Side-chain changes in a nanobody designed against a DUF3006 protein

The target was a DUF3006 domain-containing protein from unclassified Halobacteriales, possibly just one domain of it. The site combined a stretch of strand, helices beside it and the chain's C-terminal tail.

Target sequence: MVQCWLVERDYGSRNLITLVYATPDGEREHRKEIPVTAIRNGAVTVTAAKAIDETDLTAAADPDRYRQEIERLRDEHEPDDTL

Starting nanobody (VHH) sequence: QVQLVESGGGLVQAGDSLRLSCAASGRTSSIYAVAWFRQAPGKEREFVAAINLYRGTTYYADSVRGRFTISKDNAKNTVNLRMNSLKSEDTAIYYCAASLFWYRDWGDAEDLIDYWGQGTQVTVSS

Predicted starting complex, target first:
Amino acid sequence: MVQCWLVERDYGSRNLITLVYATPDGEREHRKEIPVTAIRNGAVTVTAAKAIDETDLTAAADPDRYRQEIERLRDEHEPDDTL
Amino acid sequence: QVQLVESGGGLVQAGDSLRLSCAASGRTSSIYAVAWFRQAPGKEREFVAAINLYRGTTYYADSVRGRFTISKDNAKNTVNLRMNSLKSEDTAIYYCAASLFWYRDWGDAEDLIDYWGQGTQVTVSS
Repeated sequence: MVQCWLVERDYGSRNLITLVYATPDGEREHRKEIPVTAIRNGAVTVTAAKAIDETDLTAAADPDRYRQEIERLRDEHEPDDTL
Repeated sequence: QVQLVESGGGLVQAGDSLRLSCAASGRTSSIYAVAWFRQAPGKEREFVAAINLYRGTTYYADSVRGRFTISKDNAKNTVNLRMNSLKSEDTAIYYCAASLFWYRDWGDAEDLIDYWGQGTQVTVSS
């Protein structure tokens, strides 16, 4: 389990939000699509950080940007802060 | 609970410039994007411009591209809309909007916005 931080919250289409959590060094990520309605009705809680199994991590799409964003997120948020 | 307050609206002449500001208070650290929408009399509210607060990405409606600039002022913690080359068609109430998410298609995003400001009137006389 690695603590990962929320670096992307992109609405694409069809009520789906893409959430990306990245490792603090920015090198690995977990990417998941969730219905926006599930977030808004409380069925899914989105937190600033999340513990993710290392086996579920893949190479990050934007390592340098994610690392920099995580530095800001950790300064501004507690890990369990919710949207 | 985020409160958004717009300022900078007013009466100007066609061809003039105007700068709107949006100040946020409350639980602002969760906001991911800020946008401006506008509503002219008798028309539906329409998207104008958006900025991603983390990435700095901007996006503009076709009708304002090249004339309007959305930016973040980190010193004042505001989001600004600089409107150049104003036309009578730009007359509207301008609303600041805040979202927890970045949208691919902002033209369809109105119903998805998390927080709205009260609006500021911009009137462009010919």

Numbering runs sequentially along each chain, not by an antibody scheme. Every structure and binding effect here was computed, and none was measured.

At the start, the binder's CDR3 lay along the target strand at Arg9 and Tyr11. CDR1 reached the target's Val7, Arg9 and tail, while CDR2 met Glu8 and the helix carrying Arg65 and Arg72. Each trial changed the incumbent, the best design so far, and was compared with it.

Trial 1 put Y32F on the binder, and predicted affinity fell sharply. Tyr32 in CDR1 had rested against the target's Arg9 and hydrogen-bonded to the backbone of Val7. Phenylalanine keeps the ring but lacks the hydroxyl, and the variant could not be docked with confidence, suggesting that this bond helped locate the loop.

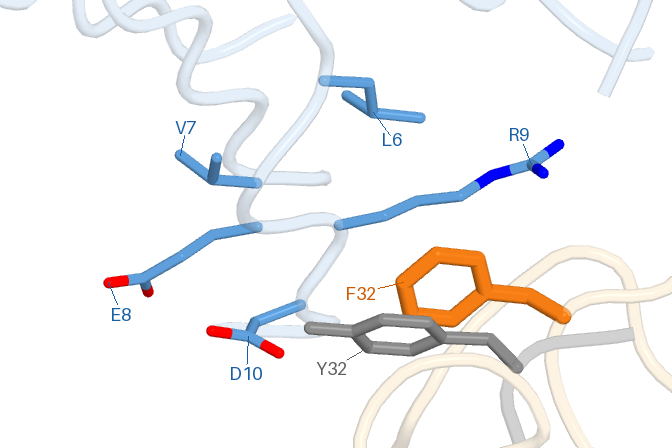
Y32F near the target's Val7, Glu8 and Arg9, with the old side chain gray, the new one orange and target residues blue. Throughout, dashed lines are the polar contacts of just the one model drawn; the text counts only contacts that most of the models share.

In trial 2, between the incumbent and I31S+F101Y, the incumbent was by far the better predicted binder. Ile31 in CDR1 had only grazed the target's Arg9, while Phe101 in CDR3 had nestled among Arg9, Ile17 and Ile39. Both changes added polarity, but no reliable complex emerged to show which mattered.

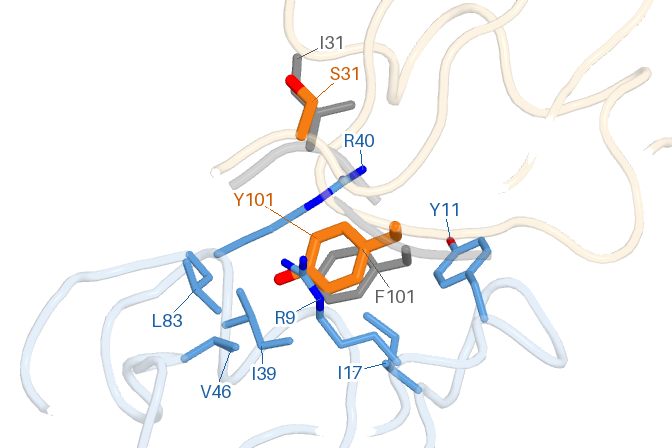
I31S+F101Y with the target's Arg9, Tyr11, Ile17 and Ile39.

Trial 3 was S29G+F101K+L112Y, and computed affinity worsened greatly. Binder Ser29 had bonded through its backbone to the target's His77, and Leu112 had leaned on Tyr11. Glycine loosens a loop, tyrosine adds bulk, and lysine at 101 would bring positive charge beside the target's Arg9 and two isoleucines. Any could have contributed, and the binding mode was left uncertain.

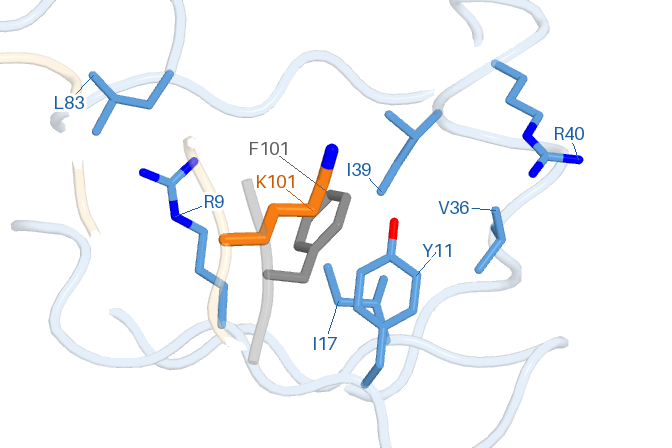
F101K with the target's Arg9, Ile17 and Ile39.

L100F+F101L, in trial 4, seemed to hurt modelled binding. It swapped neighboring CDR3 side chains, preserving composition but moving the ring off the position facing the target's Ile17 and Ile39. No dependable placement resulted, so shape may have mattered here beyond hydrophobicity.

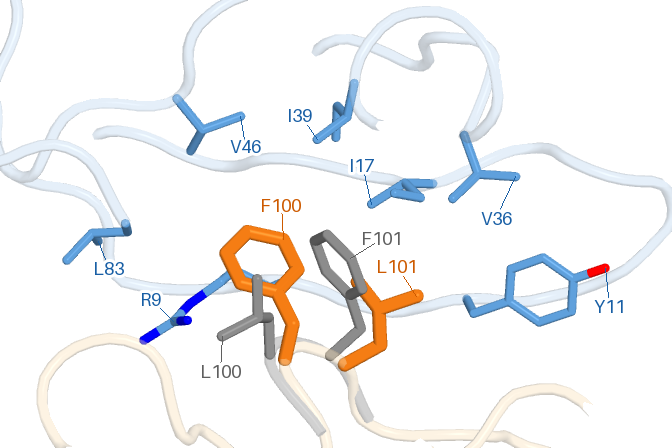
L100F+F101L with the target's Arg9, Ile17, Ile39 and Leu83.

With Y32R+Y54L+R55W in trial 5, the binder was expected to bind much less tightly. The changes removed Tyr32's hydroxyl, Tyr54's ring from beside the target's Leu73, and the charge with which Arg55 had paired with Glu8. The complex was too uncertain to separate their effects.

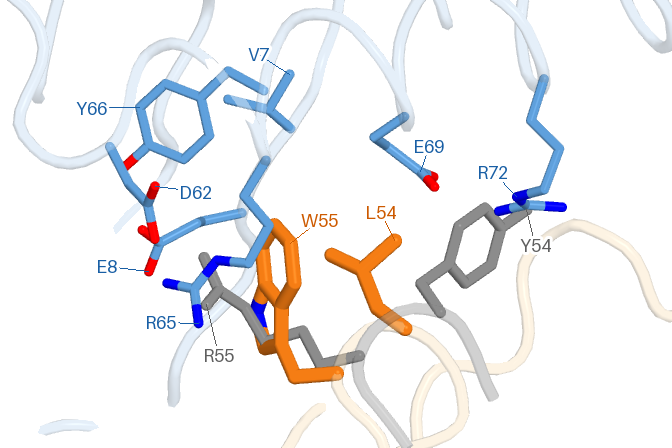
Y54L+R55W near the target's Glu8, Arg65, Glu69 and Arg72.

Trial 6 made L112V alone, and predicted affinity dropped steeply. Leu112 in CDR3 had touched the target's Tyr11 and bonded through its backbone to Arg40. Valine is shorter and branches nearer the main chain, so it may have missed the ring or disturbed the loop. The model found no convincing way to seat it.

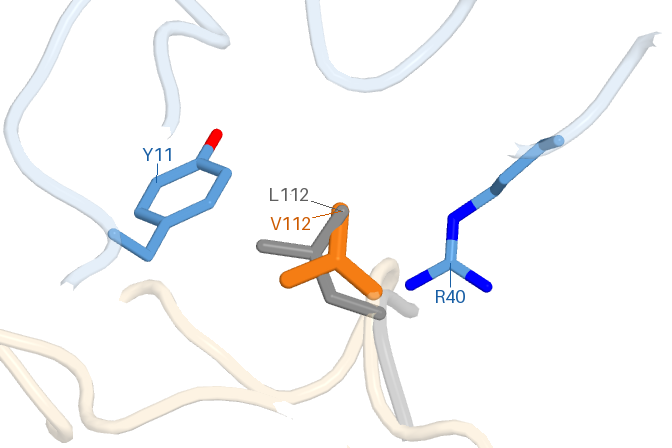
L112V beside the target's Tyr11 and Arg40.

Trial 7 compared R55N+L100W+W102K with the incumbent, and the prediction strongly favored the incumbent. Asparagine could not keep Arg55's salt bridge to the target's Glu8. Leu100 and Trp102 had held the target strand through backbone bonds, which very different side chains might disturb indirectly. The variant's placement was unreliable, leaving the cause open.

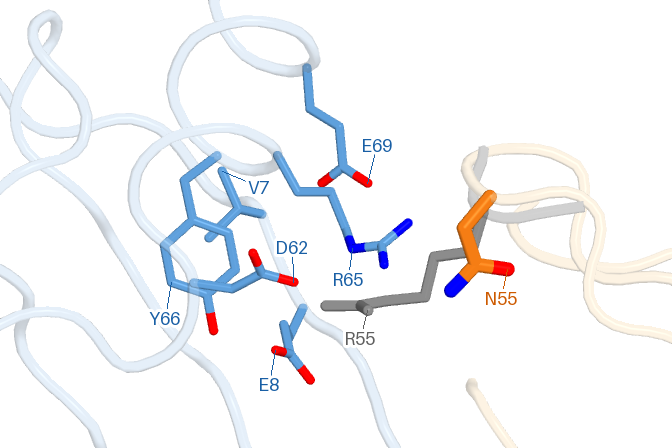
R55N near the target's Glu8 and Arg65, with the variant laid onto the earlier design's pose.

Trial 8 tried I31A+Y32R+Y54V, and modelled affinity worsened greatly, again without a trustworthy complex. It shortened binder residues 31 and 54 and replaced the Tyr32 ring with a positive side chain near the target's Arg9. Repulsion was plausible, though the changes were not separated.

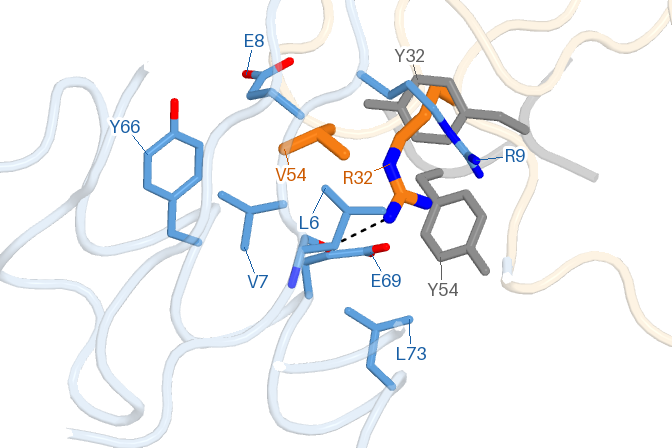
Y32R+Y54V near the target's Val7, Arg9 and Leu73.

Y103N, in trial 9, helped predicted binding a great deal. Like the tyrosine, Asn103 in CDR3 lay against the target's Tyr11. Around it, binder Phe101 gained contact with Tyr11, Trp102 with Asp10 and Asp108 with Arg14, while Leu100 and Arg104 lost backbone bonds to the strand. The loop apparently resettled, although this trade did not clearly explain so large a gain. Y103N was carried forward.

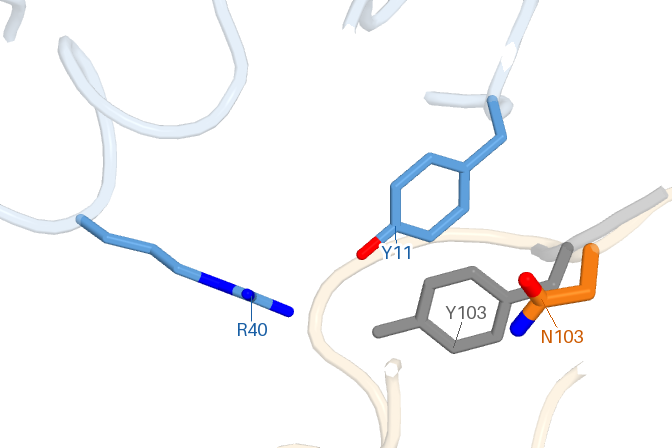
Y103N with the target's Tyr11 and Arg40.

With F101Y+N103H+R104S in trial 10, the binder was expected to bind about as tightly as the incumbent. Tyr101 kept the target's Arg9, Tyr11 and Ile17 but let go of Val36 and Ile39. His103 stayed on Tyr11, and Ser104 hydrogen-bonded to the backbone of Tyr11 and Gly12. Binder Asp114 lost its salt bridge to Arg40. Gains and losses may have cancelled, and the incumbent stayed.

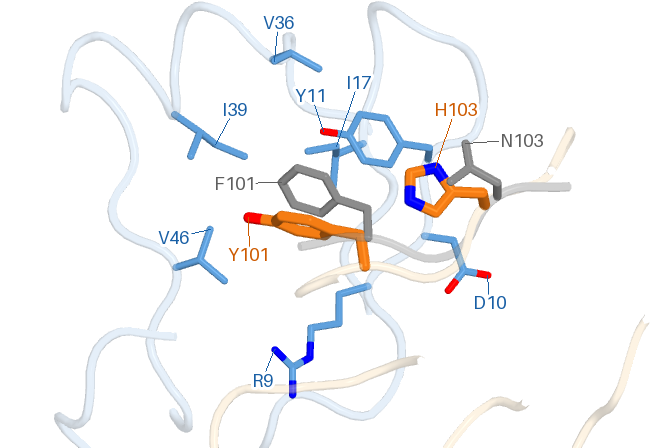
F101Y+N103H with the target's Arg9, Tyr11, Ile17 and Ile39.

Trial 11 introduced Y54S+F101Y+R104S, and predicted affinity increased. Tyr54 in CDR2 had engaged the target's Arg72, Leu73 and His77. Ser54 instead hydrogen-bonded to Arg65 and Glu69, a good role for a small hydroxyl on a charged helix face. In CDR1, Arg27 gained a salt bridge to the target's Asp81, and Thr28 and Ser29 gained backbone bonds to Glu76 and Arg9. Tyr101 sat as in trial 10, and Ser104 only brushed the strand. That comparison hinted at Ser54 as the cause, but position 103 also differed. All three changes were kept.

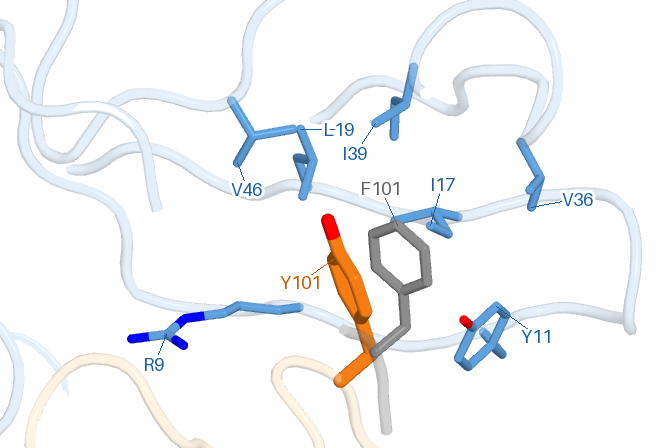
F101Y with the target's Arg9, Tyr11 and Ile17.

In trial 12, of the incumbent and Y32W, the incumbent was the far stronger predicted binder. Tyr32 had been lying against the target's Glu8 and Arg9, still bonded to Val7. Tryptophan is bulkier and holds its hydrogen-bond donor elsewhere, and the variant had no well-defined placement. Together with Y32F, this suggested that an aromatic ring alone was insufficient.

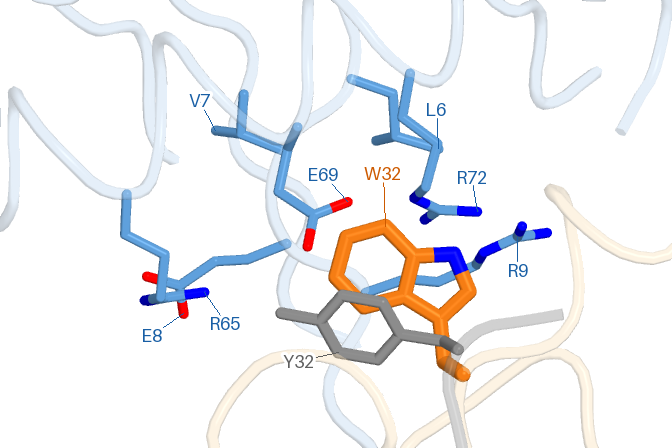
Y32W near the target's Val7, Glu8 and Arg9.

Trial 13 was N103H+D108N, and computed affinity improved. His103 remained against the target's Tyr11, and Ser104 gained a backbone-to-backbone bond with it. Neutral Asn108 gave up the aspartate's bonds to the target's Arg14, and binder Asp111 lost its salt bridge there too. Closer pairing with the strand may have outweighed those charge pairs, though neither change could be credited alone. Both were carried forward.

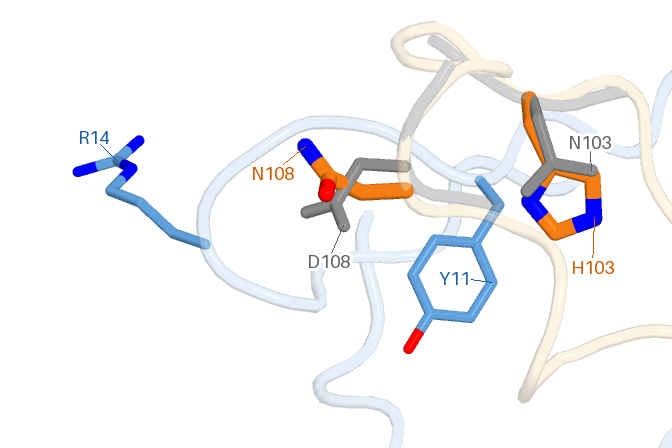
N103H+D108N with the target's Tyr11 and Arg14.

R27H+L100F+S104L, in trial 14, appeared to weaken modelled binding. His27 merely skimmed the target's Glu76, where arginine had bonded to its backbone and paired with Asp81. Phe100 touched Arg9, Val46 and Leu83 but lacked Leu100's backbone bond to Arg9. Leu104 kept the serine's contacts, making positions 27 and 100 the likelier causes.

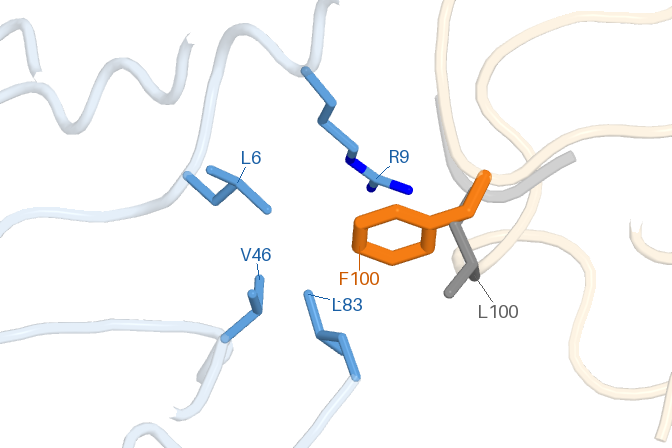
L100F with the target's Arg9, Val46 and Leu83.

With H103F+S104R in trial 15, the binder was expected to bind about as tightly. Phe103 rested on the target's Tyr11 as histidine had, and Arg104 kept the backbone bond to Tyr11 and the contact with Gly12. A main-chain bond can survive quite different side chains, which may explain the tolerance. The incumbent stayed.

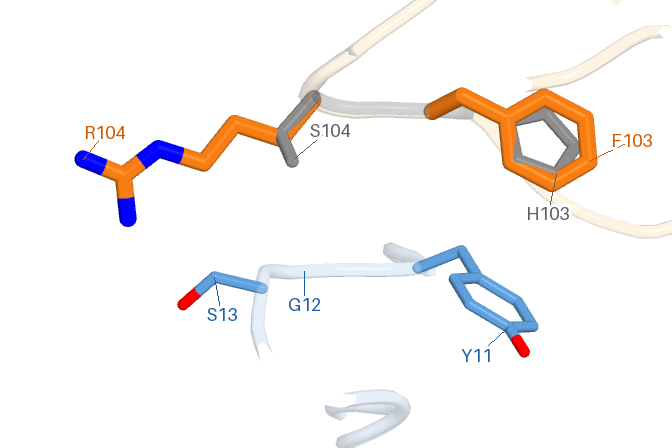
H103F+S104R along the target's Tyr11, Gly12 and Ser13.

Trial 16 made S54N+Y101F, and predicted affinity decreased sharply. Asn54 still bonded to the target's Glu69 but now only pressed against Arg65. Phe101 kept the tyrosine's neighbors, while binder Tyr32 lost its bond to Val7. That loss echoed trial 1, though which change caused it was unclear.

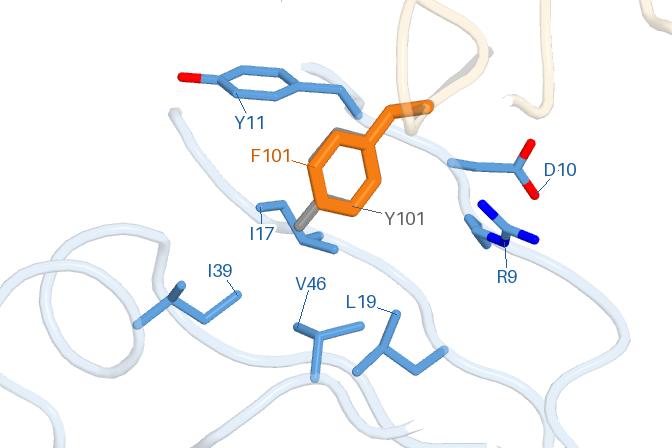
Y101F with the target's Arg9, Tyr11 and Ile17.

Trial 17 set S30I+S54I against the incumbent, and the incumbent was predicted to bind far better. Ile30 kept its backbone bond to the target's Arg9 and reached Leu83. Ile54 touched Glu69 but, having no polar group, lost both of the serine's bonds. Binder Arg27 moved from the target's Glu76 and Asp81 to Thr82, and Thr28 released Glu76. The added hydrophobic contact apparently did not repay these polar losses.

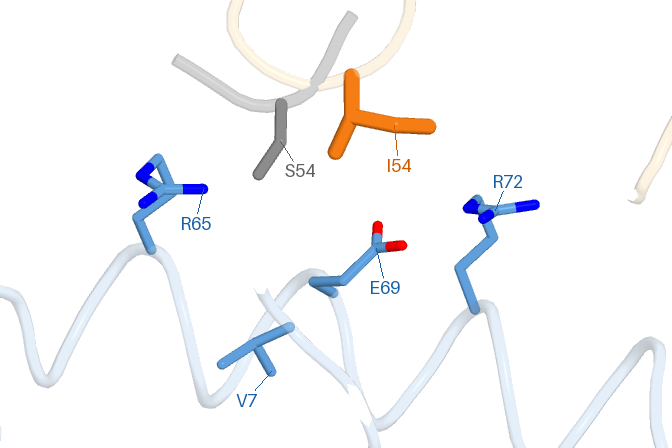
S54I near the target's Arg65, Glu69 and Arg72.

Trial 18 was R27H+S54G+L112F, and computed affinity worsened greatly. His27 lost the arginine's hold on the target's Glu76 and Asp81, and Gly54 had no hydroxyl for Arg65 and Glu69. Binder Thr28 and Ser29 also lost backbone bonds. Phe112 reached Arg40 as well as Tyr11, and Arg55 gained a salt bridge to Asp10, but these evidently did not offset the loosening of CDR1 and CDR2.

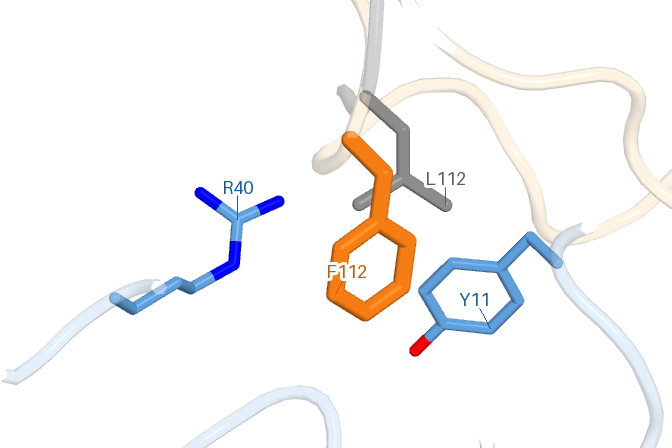
L112F beside the target's Tyr11 and Arg40.

R27I+Y101R+H103F, in trial 19, badly hurt predicted binding. Ile27 made no lasting contact, and Phe103 stayed on the target's Tyr11. Arg101 left Arg9, perhaps repelled by its like charge, and bonded to the backbone of Ser13, Arg14 and Leu16. The whole binder shifted, with Thr28 and Ser29 losing backbone bonds, so the new contacts came with a weaker hold by CDR1.

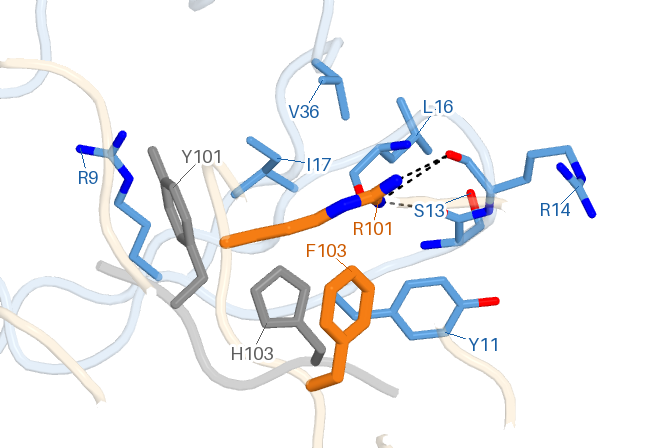
Y101R+H103F with the target's Arg9, Tyr11, Ser13, Arg14 and Leu16.

The best design overall came from trial 13 and carried Y54S+F101Y+Y103H+R104S+D108N relative to the start. It was predicted to bind far better than the starting nanobody, with a confidently modelled interface.

Final sequence: QVQLVESGGGLVQAGDSLRLSCAASGRTSSIYAVAWFRQAPGKEREFVAAINLSRGTTYYADSVRGRFTISKDNAKNTVNLRMNSLKSEDTAIYYCAASLYWHSDWGNAEDLIDYWGQGTQVTVSS

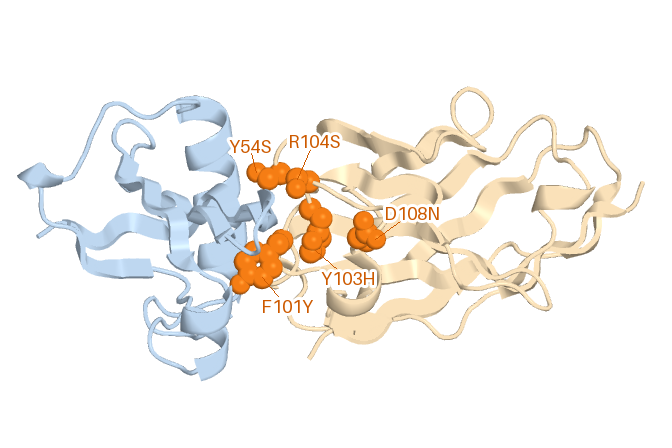
The whole final complex, with the target pale blue, the binder pale orange and side chains that differ from the start as orange spheres.

For this target, the predictions favored a CDR3 paired with the strand at Arg9 and Tyr11 through the backbone of binder Leu100, Trp102 and residue 104. Position 101 did best with an aromatic ring against the target's Arg9, Tyr11 and Ile17, and position 112 with leucine on Tyr11. Histidine or phenylalanine at 103 and serine or arginine at 104 were workable, although replacing the original Tyr103 with asparagine gave a large predicted gain. Salt bridges to the target's Arg14 and Arg40 appeared dispensable.

Elsewhere, the predictions favored precise polar contacts: binder Tyr32's hydroxyl on the Val7 backbone, Ser54 between Arg65 and Glu69, Arg55 paired with Glu8, and Arg27 reaching Asp81, with Thr28 and Ser29 holding the helix around Glu76. The clearest things to avoid were replacing Tyr32, even with another aromatic, and shortening Leu112 to valine. Losing Arg27 or Ser54, enlarging Leu100 and putting positive charge at 101 also looked unfavorable, though these were only tested alongside other changes.